# Mutational analysis of a minibinder against an Appr-1-p processing protein

The starting design is a 63-residue minibinder that lays its β-strands and their connecting loops against a helical face of an Appr-1-p processing protein from the Terrabacteria group. Nothing here was tested in the laboratory: the structures and all changes in binding are computed predictions.

Target sequence: MGLDIVRGDITTMAVDAIVNAANPQLQMGGGVCGAIFRAAGARRLREACDRLAPITTGEAVITDGFSLPARYIIHTPGPVWRDGTRGEEDLLRACYRNSLALAAEHGCASVAFPLISGGIYGYPVADAIRIALEEMRAFLMDPAHADMTVILALFDETTYGLARHIDERYPGRAS

Starting binder sequence: MELTIIRDERDYGYLELRSSDGKRYLLVPDSERIVALVDEHFRTIAIKEADVENWKNLVELFN

Modelled complex:
Amino acid sequence: MGLDIVRGDITTMAVDAIVNAANPQLQMGGGVCGAIFRAAGARRLREACDRLAPITTGEAVITDGFSLPARYIIHTPGPVWRDGTRGEEDLLRACYRNSLALAAEHGCASVAFPLISGGIYGYPVADAIRIALEEMRAFLMDPAHADMTVILALFDETTYGLARHIDERYPGRAS
Amino acid sequence: MELTIIRDERDYGYLELRSSDGKRYLLVPDSERIVALVDEHFRTIAIKEADVENWKNLVELFN
């Protein structure tokens, strides 16, 4: 199984966990975050998140998936991009590492990620994709995790196309 | 640095470029007004504001 890049709506995916590109207050936001809240059941998810908030950038916490096909939602706030000199890369990597660790700890056989810190958070899209792929591959190289399915779920065609290009040329991928 | 287009992947939101010294780059319109130059290690090395109207004109921003 391993790493897959999928064009689609993460909220409809029948996986064990989906990852929410959260804010530190774990409040309903726009974009993927808003879609997740609406699909899970905004009231029930808000109540669960209120018991966990706030968390810091780079951390991850887990809730029930409620009305989603997924069993769990993993919430992780990515960095807001400034100029790349404020630790943004380390924080983004921490989001992936901490979310993958939670998925493993909860016995997940599959986990789907959006592009964390994309969109309004402003992380340069090629860099964000590269970092996601690097962290997901590093996780899957550990024999303890080799059987997990890790998905990068991208909604729009241009981001999906760029991710496929980067994935095809990334060191360690079989051609 | 003199950049030329070697592959047009506009349907997937990027152009593949080559510099005069042979290195490869991507030109990525990150938003309506932001264009990023990405090196062969997939790191963004420059960002400029520009209206994305003609992709060839966008390359000239980095020449």
């Amino acid at each position: 199984m391993g790493l897959d890049i999928v064009r689609g709506d993460i909220t409809t995916m029948a996986v064990d966990a989906i990852v929410n590109a959260a804010n530190p207050q774990l409040q309903m936001g726009g974009g993927v975050c808003g879609a997740i809240f609406r699909a899970a059941g905004a009231r029930r998810l808000r109540e669960a998140c209120d018991r966990l908030a706030p968390i810091t950038t780079g951390e991850a916490v887990i809730t029930d998936g409620f009305s989603l096909p997924a069993r769990y939602i993993i919430h992780t706030p990515g960095p807001v991009w400034r100029d790349g000199t404020r630790g943004e890369e380390d924080l983004l990597r921490a989001c992936y590492r901490n979310s993958l660790a939670l998925a493993a700890e909860h016995g997940c056989a599959s986990v789907a990620f959006p592009l964390i810190s994309g969109g309004i958070y402003g992380y340069p899209v090629a860099d964000a994709i590269r970092i996601a792929l690097e962290e997901m591959r590093a996780f899957l190289m550990d024999p303890a995790h080799a059987d997990m399915t890790v998905i990068l779920a991208l909604f729009d065609e241009t981001t999906y196309g760029l991710a496929r290009h980067i994935d095809e040329r990334y060191p360690g991928r079989a051609s | 640095m003199e950049l030329t287009i070697i592959r047009d992947e506009r349907d997937y939101g990027y152009l593949e470029l080559r510099s005069s010294d042979g290195k490869r780059y991507l030109l990525v319109p990150d938003s309506e007004r932001i264009v990023a130059l990405v090196d062969e290690h997939f790191r963004t090395i420059a960002i400029k504001e520009a209206d994305v109207e003609n992709w060839k004109n966008l390359v000239e921003l980095f020449n």

Binder Y14, L26 and V28 cover target L162 and H165, with Y14 also hydrogen-bonding to the histidine, while binder Y12 rests on target G161. Binder D30 and V38 meet target V125 and A126, respectively. In a binder loop, F42 lies against target R130, I166 and R169, and T44 hydrogen-bonds to target D127. Binder R7 and R43 sit near like charges, target R169 and R130. Mutations always refer to the binder, and each round is built on and compared with the best design so far.

## Round 1: D11E/R43N/I47L

With D11E/R43N/I47L, predicted binding is greatly reduced. Before mutation, loop residue R43 packs against target R130, whereas D11 only grazes target E157 and T158, and I47 grazes target P124. The variant has no reliable pose, and the loss cannot be assigned to any one mutation.

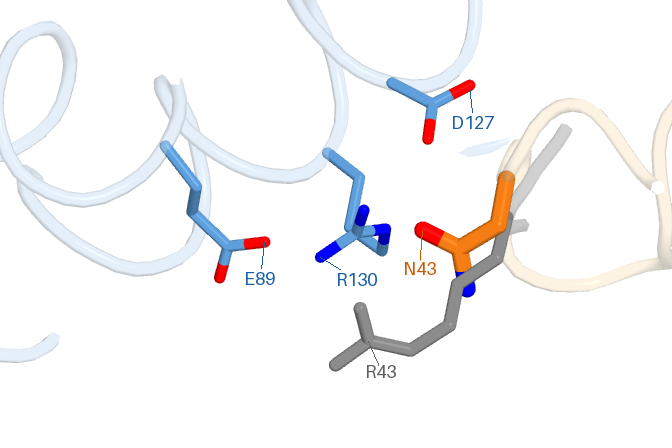
R43N, laid onto the earlier design's pose, with the old side chain gray, the new one orange and target E89, D127 and R130 blue. Dashes in these pictures mark polar contacts in a single prediction; the text goes by what most predictions agree on, which may be fewer bonds.

## Round 2: Y12F/F42H

Y12F/F42H underperforms in silico, and its placement is uncertain. Position 12 loses a hydroxyl near target G161, while position 42 takes a smaller, more polar ring. Histidine may cover target I166 and the stems of R130 and R169 less well, although the mutations are not separated.

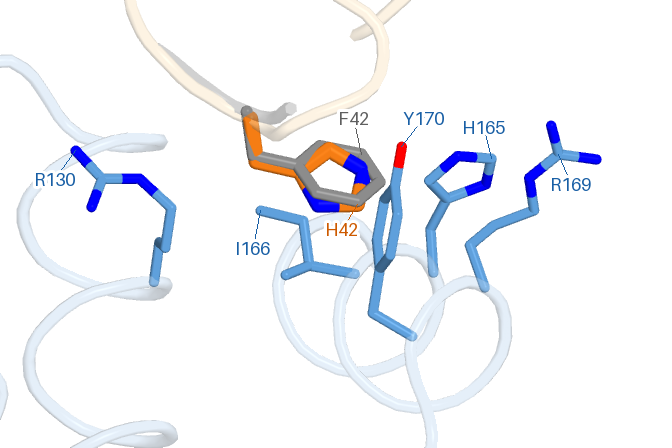
F42H beside target R130, H165, I166, R169 and Y170.

## Round 3: Y12T/V38I

The modelled interaction gets weaker with Y12T/V38I. Threonine removes the ring lying on target G161, and isoleucine adds bulk where the fourth strand meets target A126. Either could disturb the fit, but no dependable pose emerges to distinguish them.

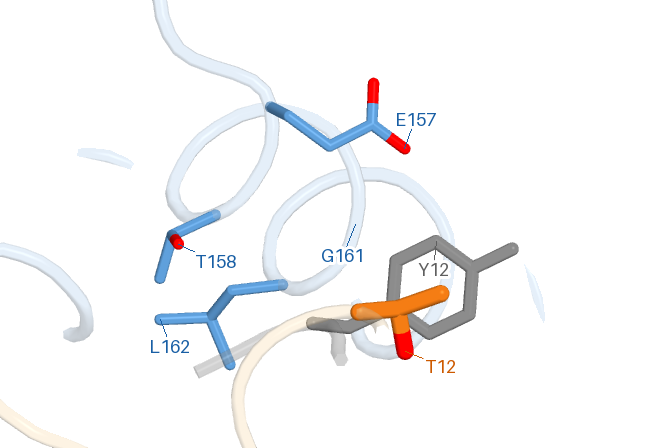
Y12T near target E157, T158, G161 and L162.

## Round 4: Y14N/E16Q/L26K

Y14N/E16Q/L26K is predicted to be highly damaging. All three positions face target H165: Y14 and L26 pack against it, and E16 lies just within reach of it and target R169. Replacing the ring and the leucine with polar groups plausibly dismantles this patch, though the model cannot place the variant with confidence.

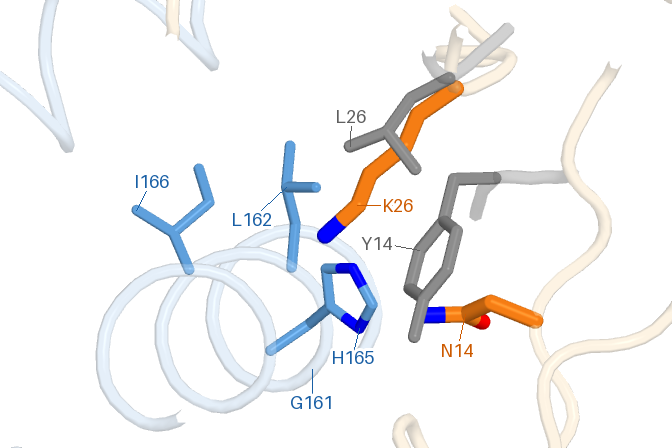
Y14N and L26K, laid onto the earlier design's pose, with target G161, L162, H165 and I166.

## Round 5: R43E

R43E alone sharply reduces predicted binding. Glutamate might be expected to turn repulsion from target R130 into attraction, yet no credible pose results. The arginine's packing may matter more than the repulsion, and a negative charge may sit poorly near target E89 and D127.

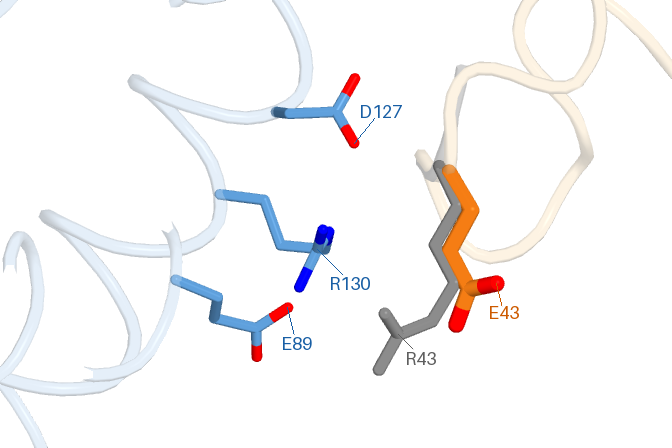
R43E, laid onto the earlier design's pose, with target E89, D127 and R130.

## Round 6: L26S

L26S weakens the modelled interaction and leaves the pose unresolved. Leucine on the third strand packs against target H165, and a small, polar serine probably cannot supply that surface.

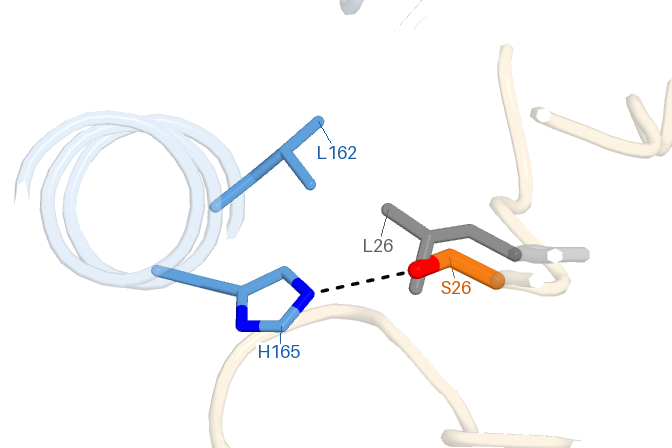
L26S opposite target L162 and H165.

## Round 7: D30Q

D30Q outperforms the starting design in silico by a wide margin and is carried forward. Aspartate on the third strand merely packs against target V125. Glutamine instead hydrogen-bonds to the backbone of target Y123 and V125 and lies against P124. Its longer, neutral side chain can both donate and accept hydrogen bonds, which appears to suit the exposed backbone where this loop enters a helix.

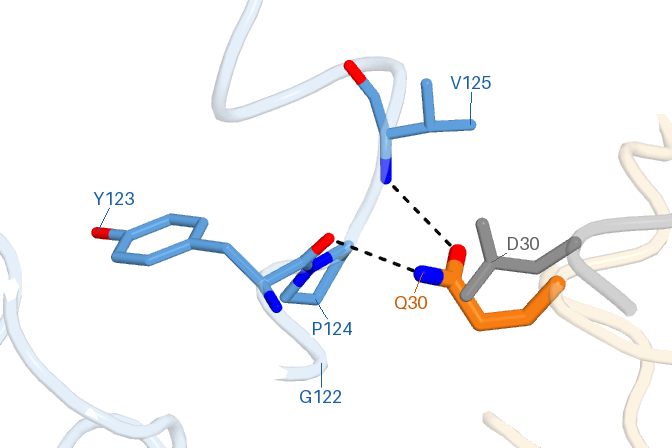
D30Q beside target G122, Y123, P124 and V125.

## Round 8: Q30G

Predicted binding falls steeply with Q30G. Glycine keeps no lasting contact with the target, giving up both the hydrogen bonds and the packing on target P124. This suggests that glutamine contributes through its own contacts, beyond simply removing the aspartate's charge.

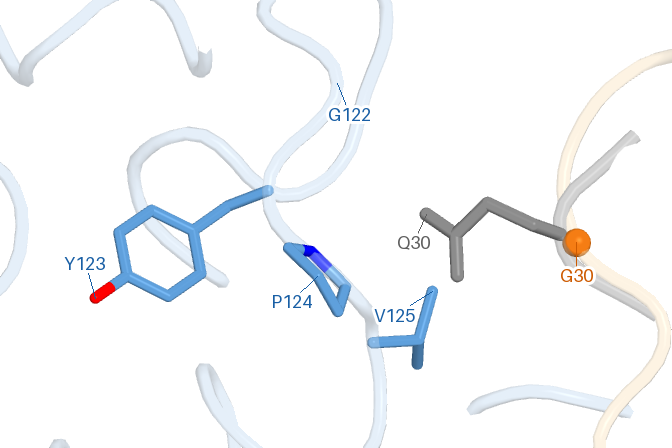
Q30G with target G122, Y123, P124 and V125.

## Round 9: R43L

R43L is predicted to be damaging. Leucine still packs against target R130 and removes the like-charge pairing, so these contacts do not explain the loss. As with R43E, a possible reading is that the arginine benefits from the acidic target residues nearby.

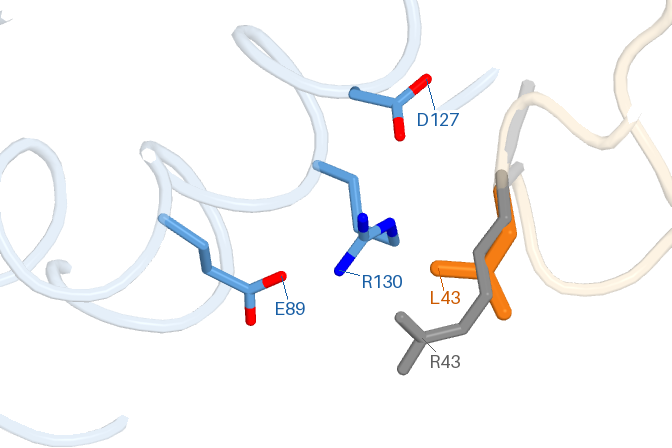
R43L near target E89, D127 and R130.

## Round 10: Y14Q/T44I

The modelled interaction gets much weaker with Y14Q/T44I, for which no trustworthy pose is found. Glutamine lacks the ring that covers target L162 and H165, and isoleucine lacks the hydroxyl that bonds to target D127. Either loss could be responsible.

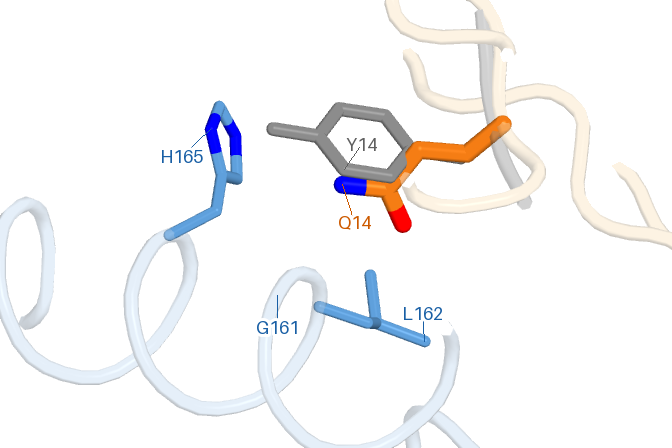
Y14Q, laid onto the earlier design's pose, with target G161, L162 and H165.

## Round 11: Y12K/A36L/N57K

With Y12K/A36L/N57K, predicted binding is improved, and the variant becomes the best design so far. Y12 had been packing on target E157 and G161, and lysine retains only the latter. On the fourth strand, leucine reaches target P124, which alanine did not. Position 57, in the binder's helix, stays out of contact. The added nonpolar packing is a plausible source of the gain, but it is not isolated.

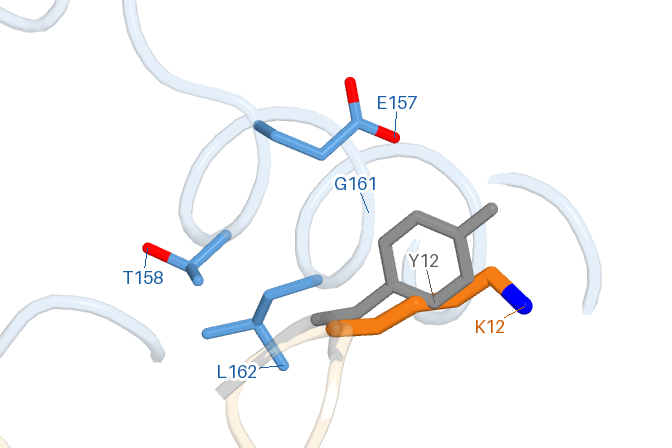
Y12K near target E157, T158, G161 and L162.

## Round 12: K12H/E49P

K12H/E49P is predicted to be tolerated, without clear benefit, and is not kept. Histidine keeps the contact with target G161, adds packing on E157 and forms a backbone-to-backbone hydrogen bond with target L162. Position 49 makes no steady contact as either residue. The new contacts may be worth little, or the proline may offset them by straining its strand.

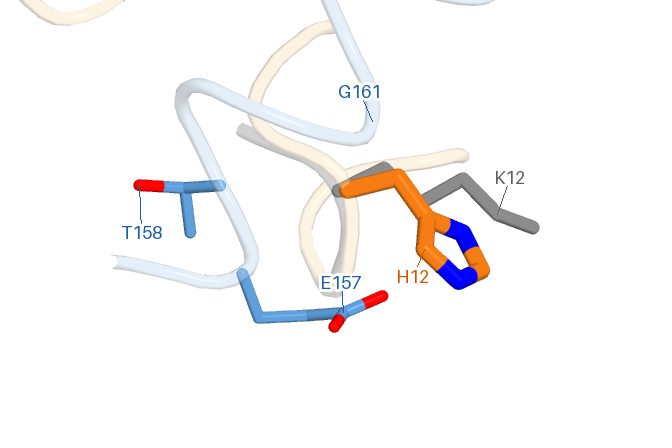
K12H beside target E157, T158 and G161.

## Round 13: Q30Y

Q30Y underperforms markedly in silico. Tyrosine still hydrogen-bonds to the backbone of target Y123, but it only packs against V125 and loses the contact with P124. The bulky, rigid ring seems unable to reproduce the fit of the glutamine amide.

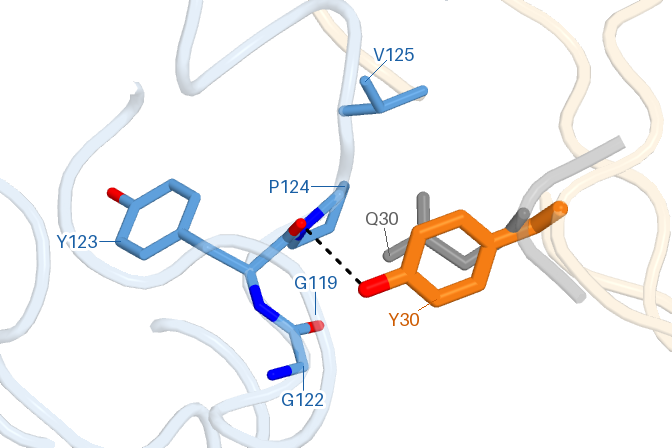
Q30Y with target G119, G122, Y123, P124 and V125.

## Round 14: E2D/K56E

E2D/K56E is predicted to be advantageous, and both mutations are retained. Neither the N-terminal position nor the helical one touches the target steadily, before or after, and binder K12 loses its packing on target G161. The contacts therefore do not account for the gain.

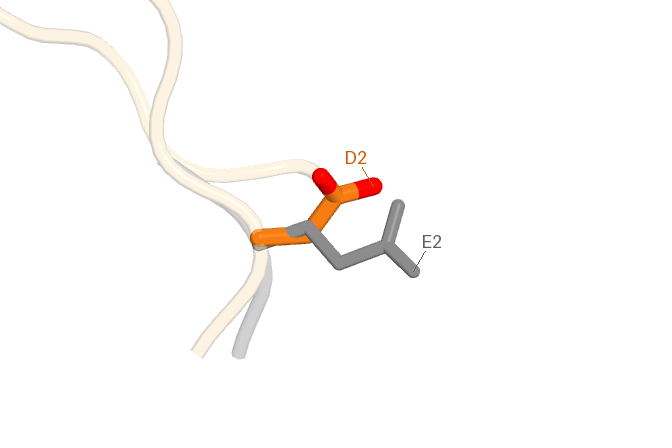
E2D, with no target residue close enough to be drawn.

## Round 15: K12S/L26W/V38L

Predicted binding is severely reduced by K12S/L26W/V38L. K12 by now only brushes the target, whereas L26 and V38 pack on target H165 and A126. Enlarging both may crowd the interface, but this remains conjecture without a convincing pose.

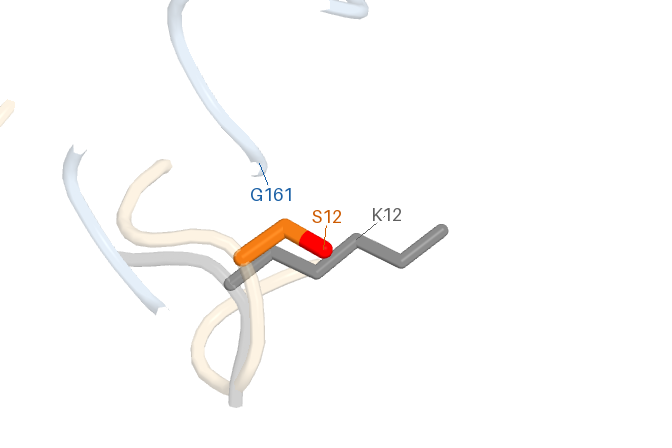
K12S near target G161.

## Round 16: D11T/Y14A

D11T/Y14A makes the modelled interaction far weaker. Position 11 skims target T158 as either residue. Alanine at position 14, however, scarcely reaches target L162 and loses both the packing and the hydrogen bond to H165. Removal of the tyrosine is thus the likelier cause, consistent with the other variants that replace it.

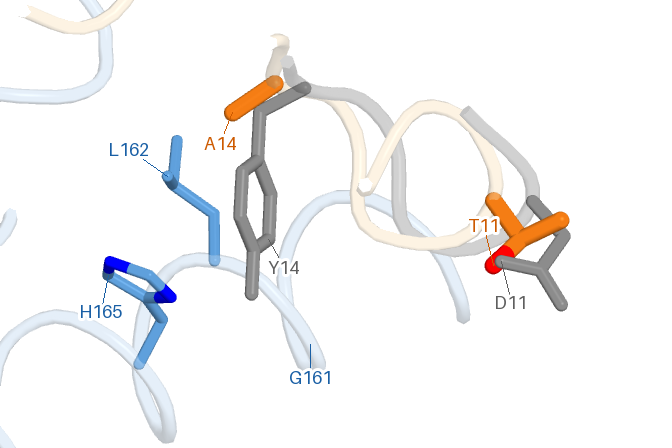
Y14A and D11T with target G161, L162 and H165.

## Round 17: I5L

I5L leaves predicted binding essentially unchanged and is not adopted. Neither isomer on the first strand holds a contact with the target. Binder K12 regains its packing on target G161, which suggests that this contact carries little weight.

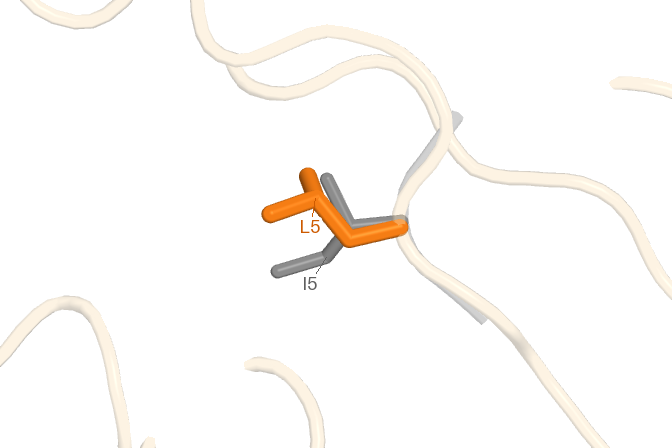
I5L, with no target residue near enough to be shown.

## Round 18: E9A/D11G/H41N

E9A/D11G/H41N performs about as well in silico as the best design so far, which stays in place. Position 9 remains out of contact, position 11 still grazes target T158, and position 41 keeps a marginal contact with target R130 while losing one with Y170. These side chains appear peripheral.

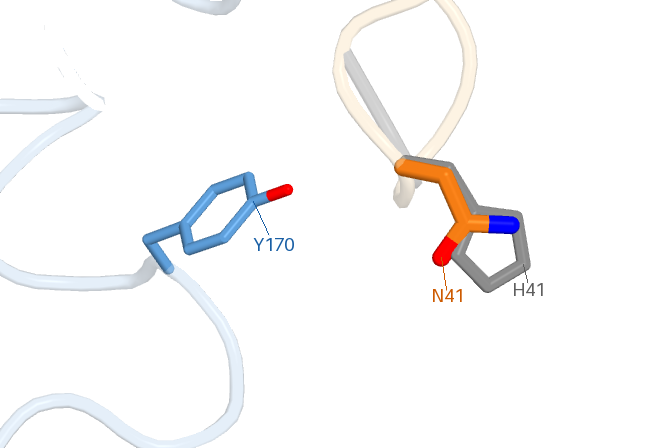
H41N near target Y170.

## The final design

The best design overall carries E2D/Y12K/D30Q/A36L/K56E/N57K. Its predicted binding is greatly improved over the start, and its interface is modelled with confidence. In it, the unmutated binder E16 packs on and hydrogen-bonds to target H165 and forms a salt bridge with target R169, while binder F42 also reaches target Y170.

Final binder sequence: MDLTIIRDERDKGYLELRSSDGKRYLLVPQSERIVLLVDEHFRTIAIKEADVENWEKLVELFN

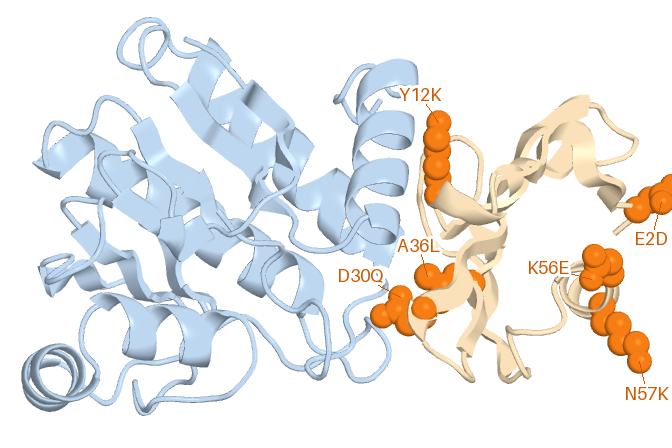
The final complex, with the target pale blue, the binder pale orange and the side chains that differ from the start as orange spheres.

## What the target favors in a binder

The predictions most clearly favor glutamine at binder position 30, bonding to the backbone of target Y123 and V125; aspartate, glycine and tyrosine all fare much worse. Beside it, they are consistent with leucine at 36 on target P124 and a compact valine at 38 on target A126.

Around target L162 and H165, they favor tyrosine at binder position 14 and leucine at 26, accompanied by V28 and the acidic E16. Around target D127 and R130, the preferred binder loop keeps an aromatic F42, a hydrogen-bonding T44 and R43. Of these positions, only 26 and 43 are tested singly, so the other preferences are less certain.

The predictions argue against stripping the nonpolar cover from target H165, against enlarging binder positions 26 and 38 together, and against replacing binder R43 merely because a like charge lies nearby.